Mutating a minibinder against 3-dehydroquinate dehydratase

The target was 3-dehydroquinate dehydratase from the FCB group of bacteria.

Target sequence: MSDIAVFNGPNLASLGIREPAIYGNTSSVELESKLKQWCVQAGFGVVFGQYDSEGQLVAAVNKASLNCEALIINPGGLSHTSVAVLDAMRAFKGPVVEIHISQIHTREPYRHRMLTAGGAGVVVSGAGIYGYFSAIDIVRELLRR

Starting binder: MTEEQYAAAQAAAKDGVLSLVIITKSGKVLVPSIPLEDASPEAIEKLRKEALKKLLELFRKERQ

Folding the sequences together gives this model.
């Protein structure tokens, strides 16, 4: 009964509504359902969370270090600005995969610096919700070690 | 993440292509891609499995 934390930072609750060409057309509710199915097939439970503030996300990551074997995190815009999230990711005990749904490298220049990536063992970007599925597969392989 | 990693990812993020950009802590960049016109769920699943295989090969090399 190993749990994986899958946490979204701010402005990701409306996946597919704000910028469908960038985020795709999948709602956060659909994402959670698909992740649970995928994790069951991989032998994991999932703790899914959508957090609207830096503080909420930091607290969730710190709690997950006590209760989850791996962290999959999409920090949203906090990826580019938040030392607090970076520090929480570095403190997490276990594999950390950072996700971005869009091709962040084709967006605004201030999004090109990925500050929180220093706290991740792997960063996956550009494939919409399929990045989450890849992250689960990656975590499964990292945990076998 | 370095500016070199961002530059490689920018080069891979072209119009008409779906790219799965994977960057490791060691700084390796993988950009498995398919034409967007070919991006069916089945093709994307194949792309993800190929990406995972390549990533695992990189992890093995990094242990040496």

All structures and binding effects here come from computation, not experiment.

The first trial was Arg48→Asn, in the binder's second helix. The arginine lay against the target's Trp38, Tyr130 and Phe133 and formed a salt bridge with Asp137. Taken alone, the variant was predicted to bind less tightly than the starting design. It found no reliable docked position, so this version of the binder may have depended on arginine's reach and charge.

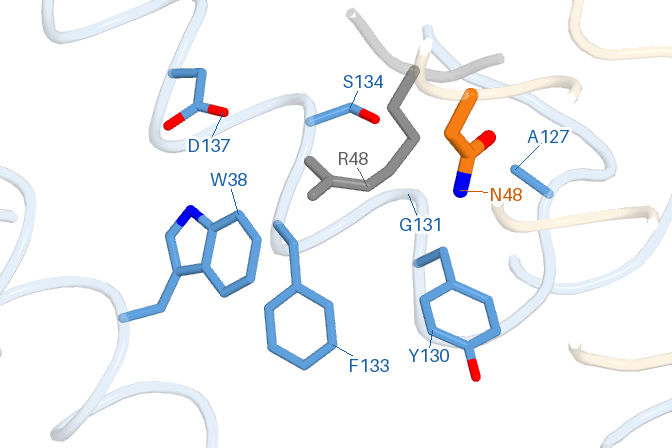
Arg48→Asn near the target's Trp38, Tyr130 and Asp137, with the old side chain gray, the new one orange and target residues blue. Each close-up shows one of several predicted models, with close polar atoms joined by dashes; a bond that most other predictions lack is treated as absent in the text.

The next trial paired Phe59→Leu with Arg63→Gly. Phe59 touched the target's Val122 and Leu142, while Arg63 sat near the similarly charged Arg145. The predicted verdict was reduced binding. The placement became uncertain, and neither mutation could be singled out, though glycine can loosen a helix.

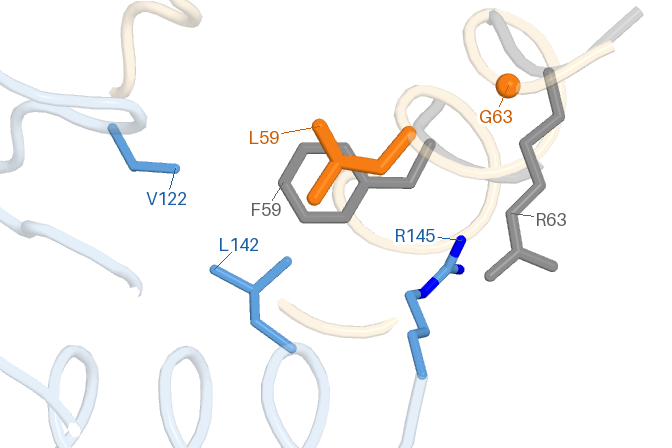
Phe59→Leu and Arg63→Gly with the target's Val122, Leu142 and Arg145.

Ser19→Thr and Val21→Phe altered the binder's first strand. Ser19 grazed the target's Gln103 and residues 125–127, and Val21 bonded backbone to backbone with Ser125. With both in place, the modelled target was engaged less well. Phe21 kept the hydrogen bond and added side-chain contact with Ser125, so the contacts offered no clear explanation.

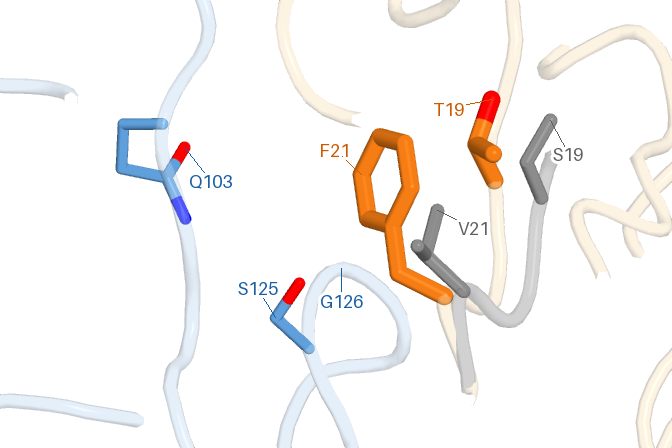
Ser19→Thr and Val21→Phe beside the target's Gln103, Ser125 and Gly126.

Ile22→Trp replaced a binder residue that lightly brushed the target's Val122, Val123 and Val124. The variant was expected to bind far less tightly, and no dependable complex emerged. The large ring may not have fitted where the two strands met.

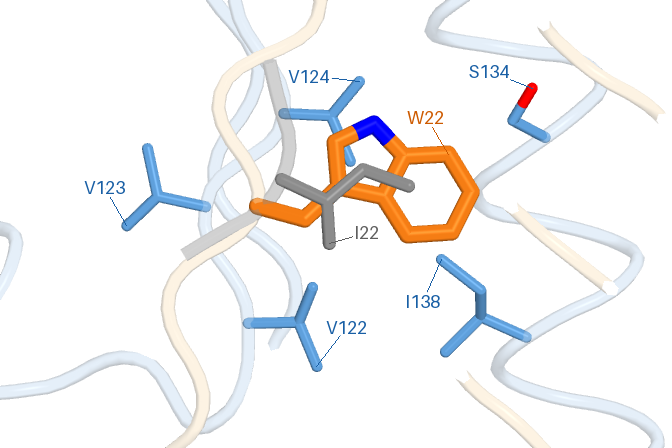
Ile22→Trp by the target's Val122, Val123 and Val124.

Ile23→Met changed the neighboring residue, whose backbone hydrogen-bonded to the target's Val123. The computed verdict was improved binding, making this the best design so far. Met23 kept that bond and reached the target's Met114, probably because its longer, flexible side chain could extend to that hydrophobic surface. The binder's Ala13 also gained contact with the target's His105, while Leu20 lost Val124.

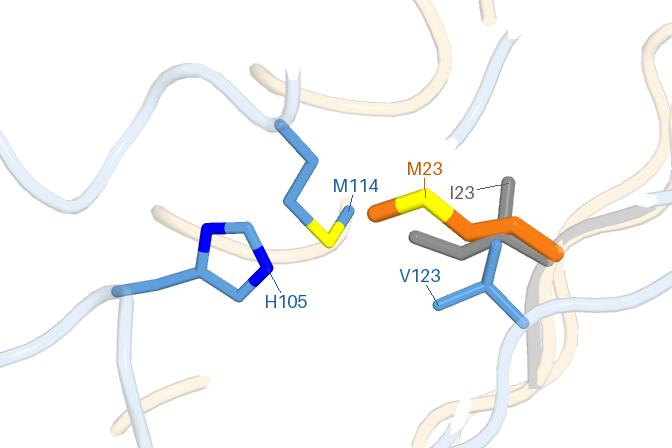
Ile23→Met with the target's His105, Met114 and Val123.

Building on Met23, a trial combined Ile22→Arg and Leu56→Arg. These binder residues rested on the target's Val124 and Glu141, respectively. With the arginines in place, predicted engagement was far worse, with no convincing placement. A charge against valine could be costly, but the two effects were not separated.

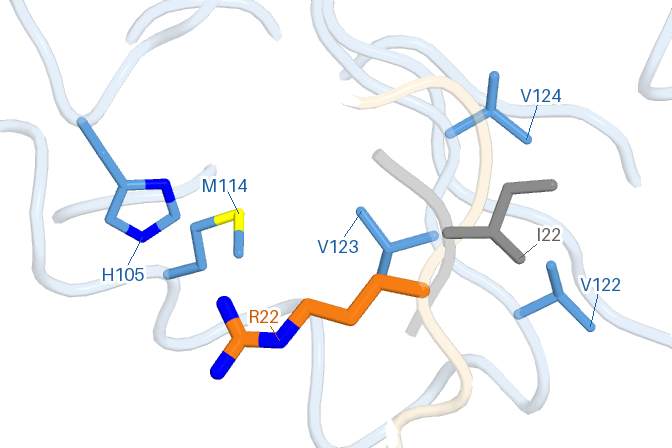
Ile22→Arg near the target's Val122, Val123 and Val124.

Met1→Thr shortened the binder's first residue, which touched the target's Ala117 and Val123. The variant was predicted to bind about as tightly as the best design so far, and was not kept. Thr1 only skimmed Met114 and Ala117, but the binder's Tyr6 and Gln10 gained hydrogen bonds to the target's backbone, perhaps offsetting the loss.

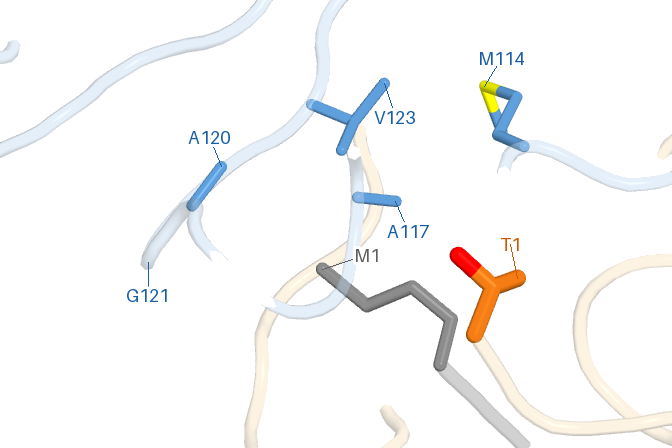
Met1→Thr near the target's Met114, Ala117 and Val123.

Arg48→Asn was then tried with Met23 present. Arg48 still met the target's Trp38, Tyr130, Phe133 and Asp137, and also hydrogen-bonded to Ser134 and the Phe133 backbone. The predicted verdict was improved binding, and the mutation was kept. Asn48 gave up the salt bridge but nestled against Ala127 and Tyr130, hydrogen-bonding to Ser134 and the Tyr130 backbone. The binder's Gln10 and Ser19 gained bonds to the target's His112 and Gln103. Only residue 23 differed from the first trial, suggesting that Met23 supported an arrangement in which a short amide worked well.

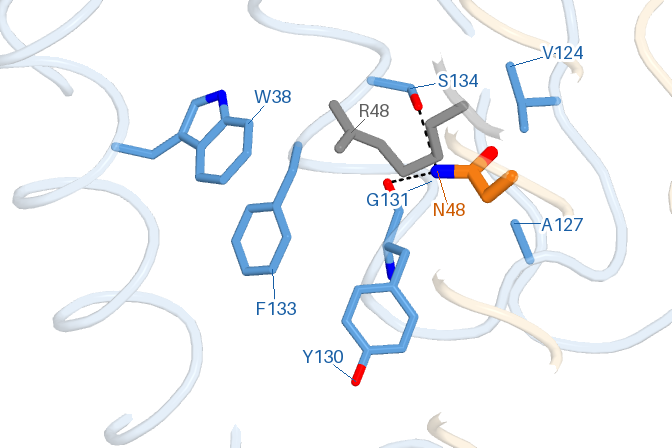
Arg48→Asn among the target's Ala127, Tyr130, Phe133 and Ser134.

Leu20→Glu and Phe59→Gln made two hydrophobic binder residues polar. Leu20 lay on the target's Gly126 and Ala127, and Phe59 on Glu141 and Leu142. With both in place, the target was predicted to be engaged far worse, and the docking was unreliable. Either change may have put a water-seeking group against a nonpolar patch.

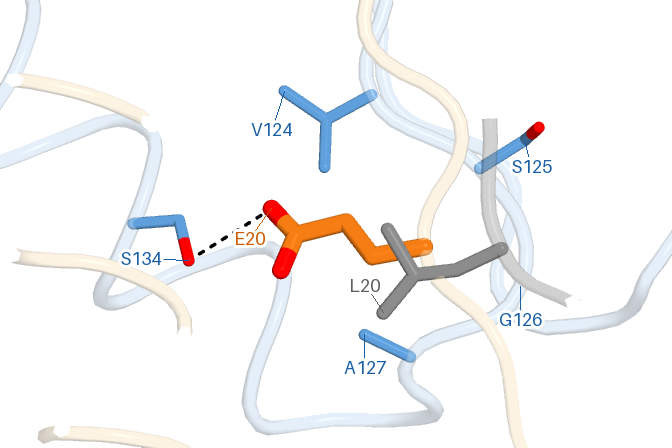
Leu20→Glu near the target's Val124, Gly126 and Ala127.

Leu18→Ile came together with Phe59→Leu. The binder's Leu18 touched the target's Ile22, and Phe59 covered Glu141 and Leu142. The variant was expected to bind more tightly and became the best design so far. Both new residues kept the same partners, so a subtler fit may have been responsible, and neither could be credited alone. The earlier setback with Leu59 might have reflected Gly63 or the different background.

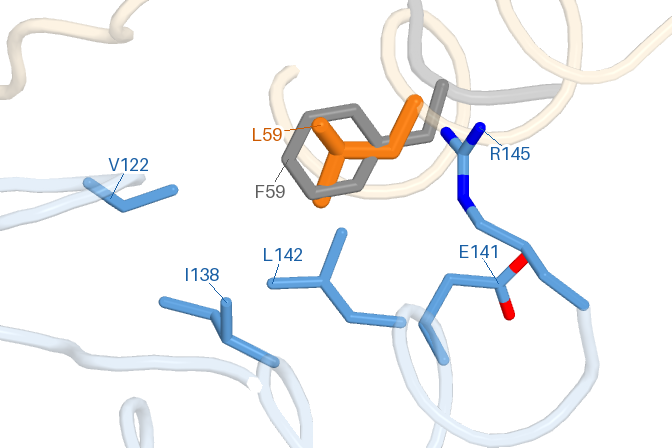
Phe59→Leu beside the target's Glu141 and Leu142.

Tyr6→Met moved to the binder's first helix, where the tyrosine leaned on the target's Arg113 and Met114 and hydrogen-bonded to the Met114 backbone. The computed verdict was reduced binding. Met6 only grazed His105, His112 and Met114, and the binder's Glu3 lost its salt bridge to Arg113. Tyrosine's ring and hydroxyl may have anchored this helix.

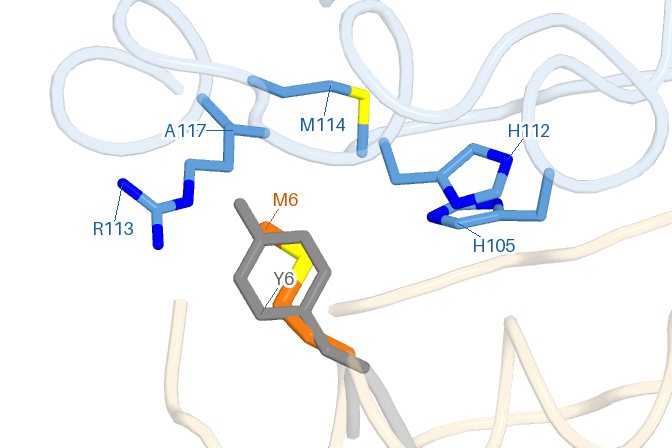
Tyr6→Met with the target's His112, Arg113 and Met114.

Tyr6→Leu put a branched side chain at the same site by the target's Arg113 and Met114. With leucine in place, the modelled target was engaged worse than by the best design so far. Leu6 made only faint contact with His105 and His112, and the Glu3 salt bridge vanished again. Hydrophobicity alone seemed insufficient.

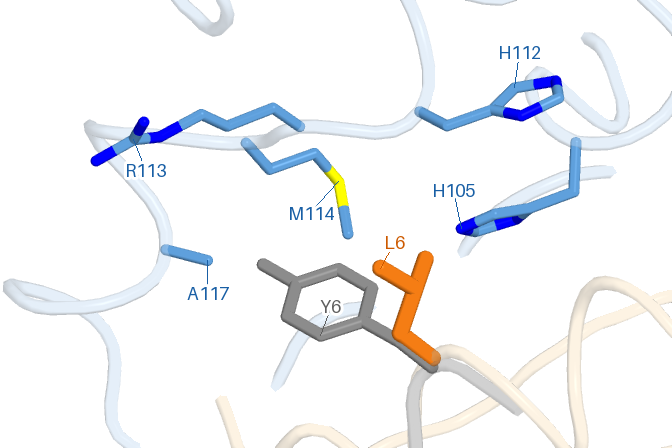
Tyr6→Leu near the target's His105, His112 and Met114.

Val21→Glu and Leu59→Asp introduced acids. The binder's Val21 touched the target's Gln103 and paired with the Ser125 backbone, while Leu59 rested on Glu141 and Leu142. The variant was predicted to bind less tightly. Glu21 added hydrogen bonds to Ser125 and the Ile104 backbone, and Asp59 formed a salt bridge with Arg145. But the binder shifted, and its Met1, Glu3 and Tyr6 lost contacts, which may have outweighed the gains.

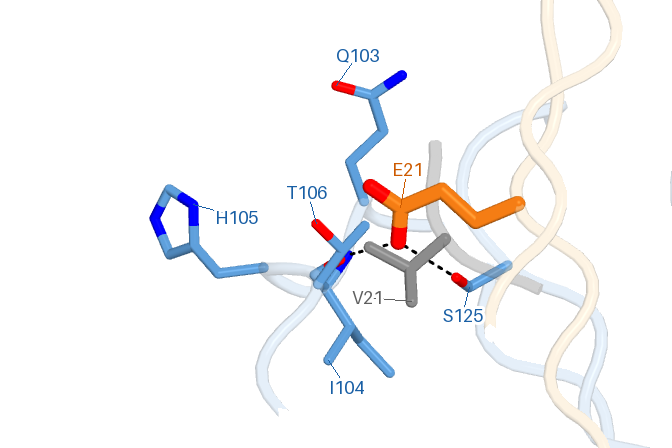
Val21→Glu with the target's Gln103, Ile104 and Ser125.

Another trial joined Leu36→Pro with Leu56→Thr. Leu36, in a binder loop, brushed the target's Ile22, and Leu56 lay against Glu141. The predicted verdict was sharply reduced binding. Pro36 made no consistent contact and Thr56 still met Glu141, while the binder's distant Met1 and Ala13 lost their former partners. Proline restricts a backbone and threonine suits helices poorly, so either could have disturbed the fold.

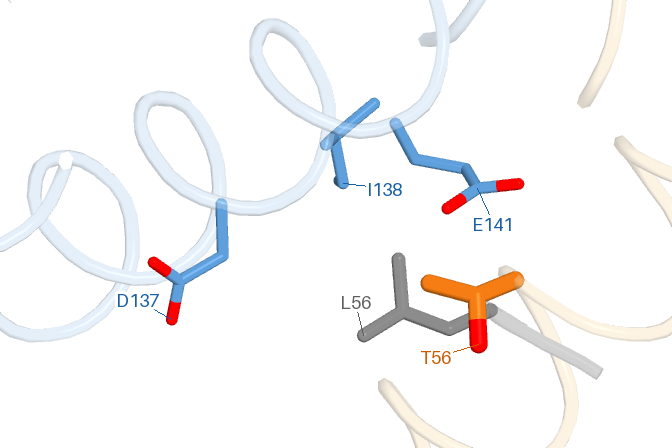
Leu56→Thr beside the target's Asp137, Ile138 and Glu141.

Tyr6→Trp enlarged the ring that touched the target's Arg113 and bonded to the Met114 backbone. With tryptophan in place, computed engagement was worse. Trp6 settled against His105, His112 and Met114 but lacked that hydrogen bond, and the binder's Met23 lost contact with Met114. Like methionine and leucine, tryptophan has no hydroxyl, a plausible shared handicap.

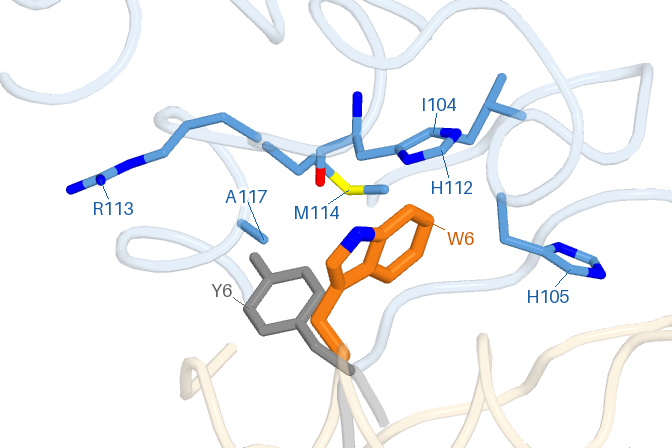
Tyr6→Trp among the target's His105, His112 and Met114.

Met23→Val shortened the binder residue that touched the target's Met114 and paired with the Val123 backbone. Taken alone, the variant was expected to bind far less tightly, and it had no trustworthy placement. Valine, like the original isoleucine, was probably too short to reach Met114 well.

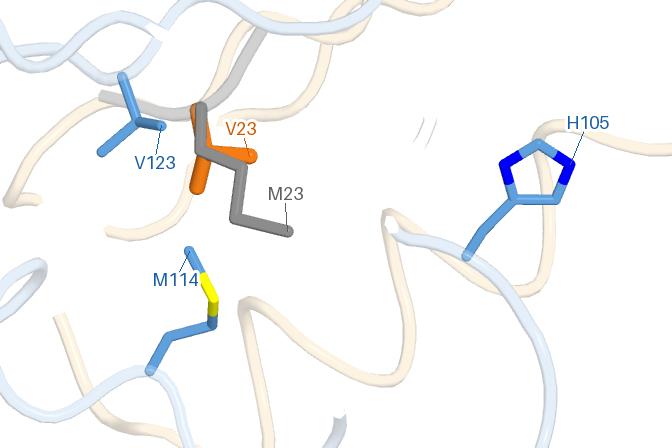
Met23→Val near the target's His105, Met114 and Val123.

The best design overall carried Ile23→Met, Arg48→Asn, Leu18→Ile and Phe59→Leu. It was predicted to bind far better than the start, with a confidently modelled interface.

Final binder: MTEEQYAAAQAAAKDGVISLVIMTKSGKVLVPSIPLEDASPEAIEKLNKEALKKLLELLRKERQ

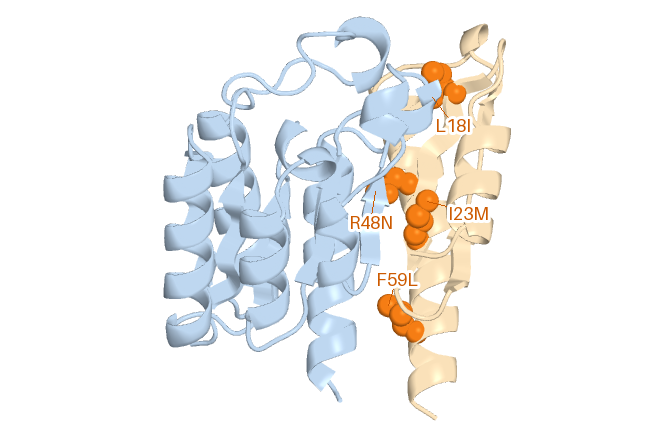
The whole final complex, with the target pale blue, the binder pale orange and side chains that differ from the start as orange spheres.

For this target, the predictions favor a binder strand whose residues 21, 23 and 25 pair with the backbone of the target's Ser125, Val123 and Gly121. That strand did best with moderately sized hydrophobic side chains at 18 and 20–22, and methionine at 23 reaching the target's Met114. On one side, they favor tyrosine at binder position 6, bonded to the Met114 backbone. On the other, they favor a helix with asparagine at 48 by the target's Tyr130 and Ser134, provided Met23 is present, and leucines at 52, 55, 56 and 59 along the target's Ile138, Glu141 and Leu142.

The predictions argue against tryptophan at binder position 22, shortening Met23 and replacing Tyr6 with other hydrophobic residues. Less certainly, since these mutations came in pairs, they discourage charges at 20–22, polar residues at 56 and 59, proline at 36 and glycine at 63.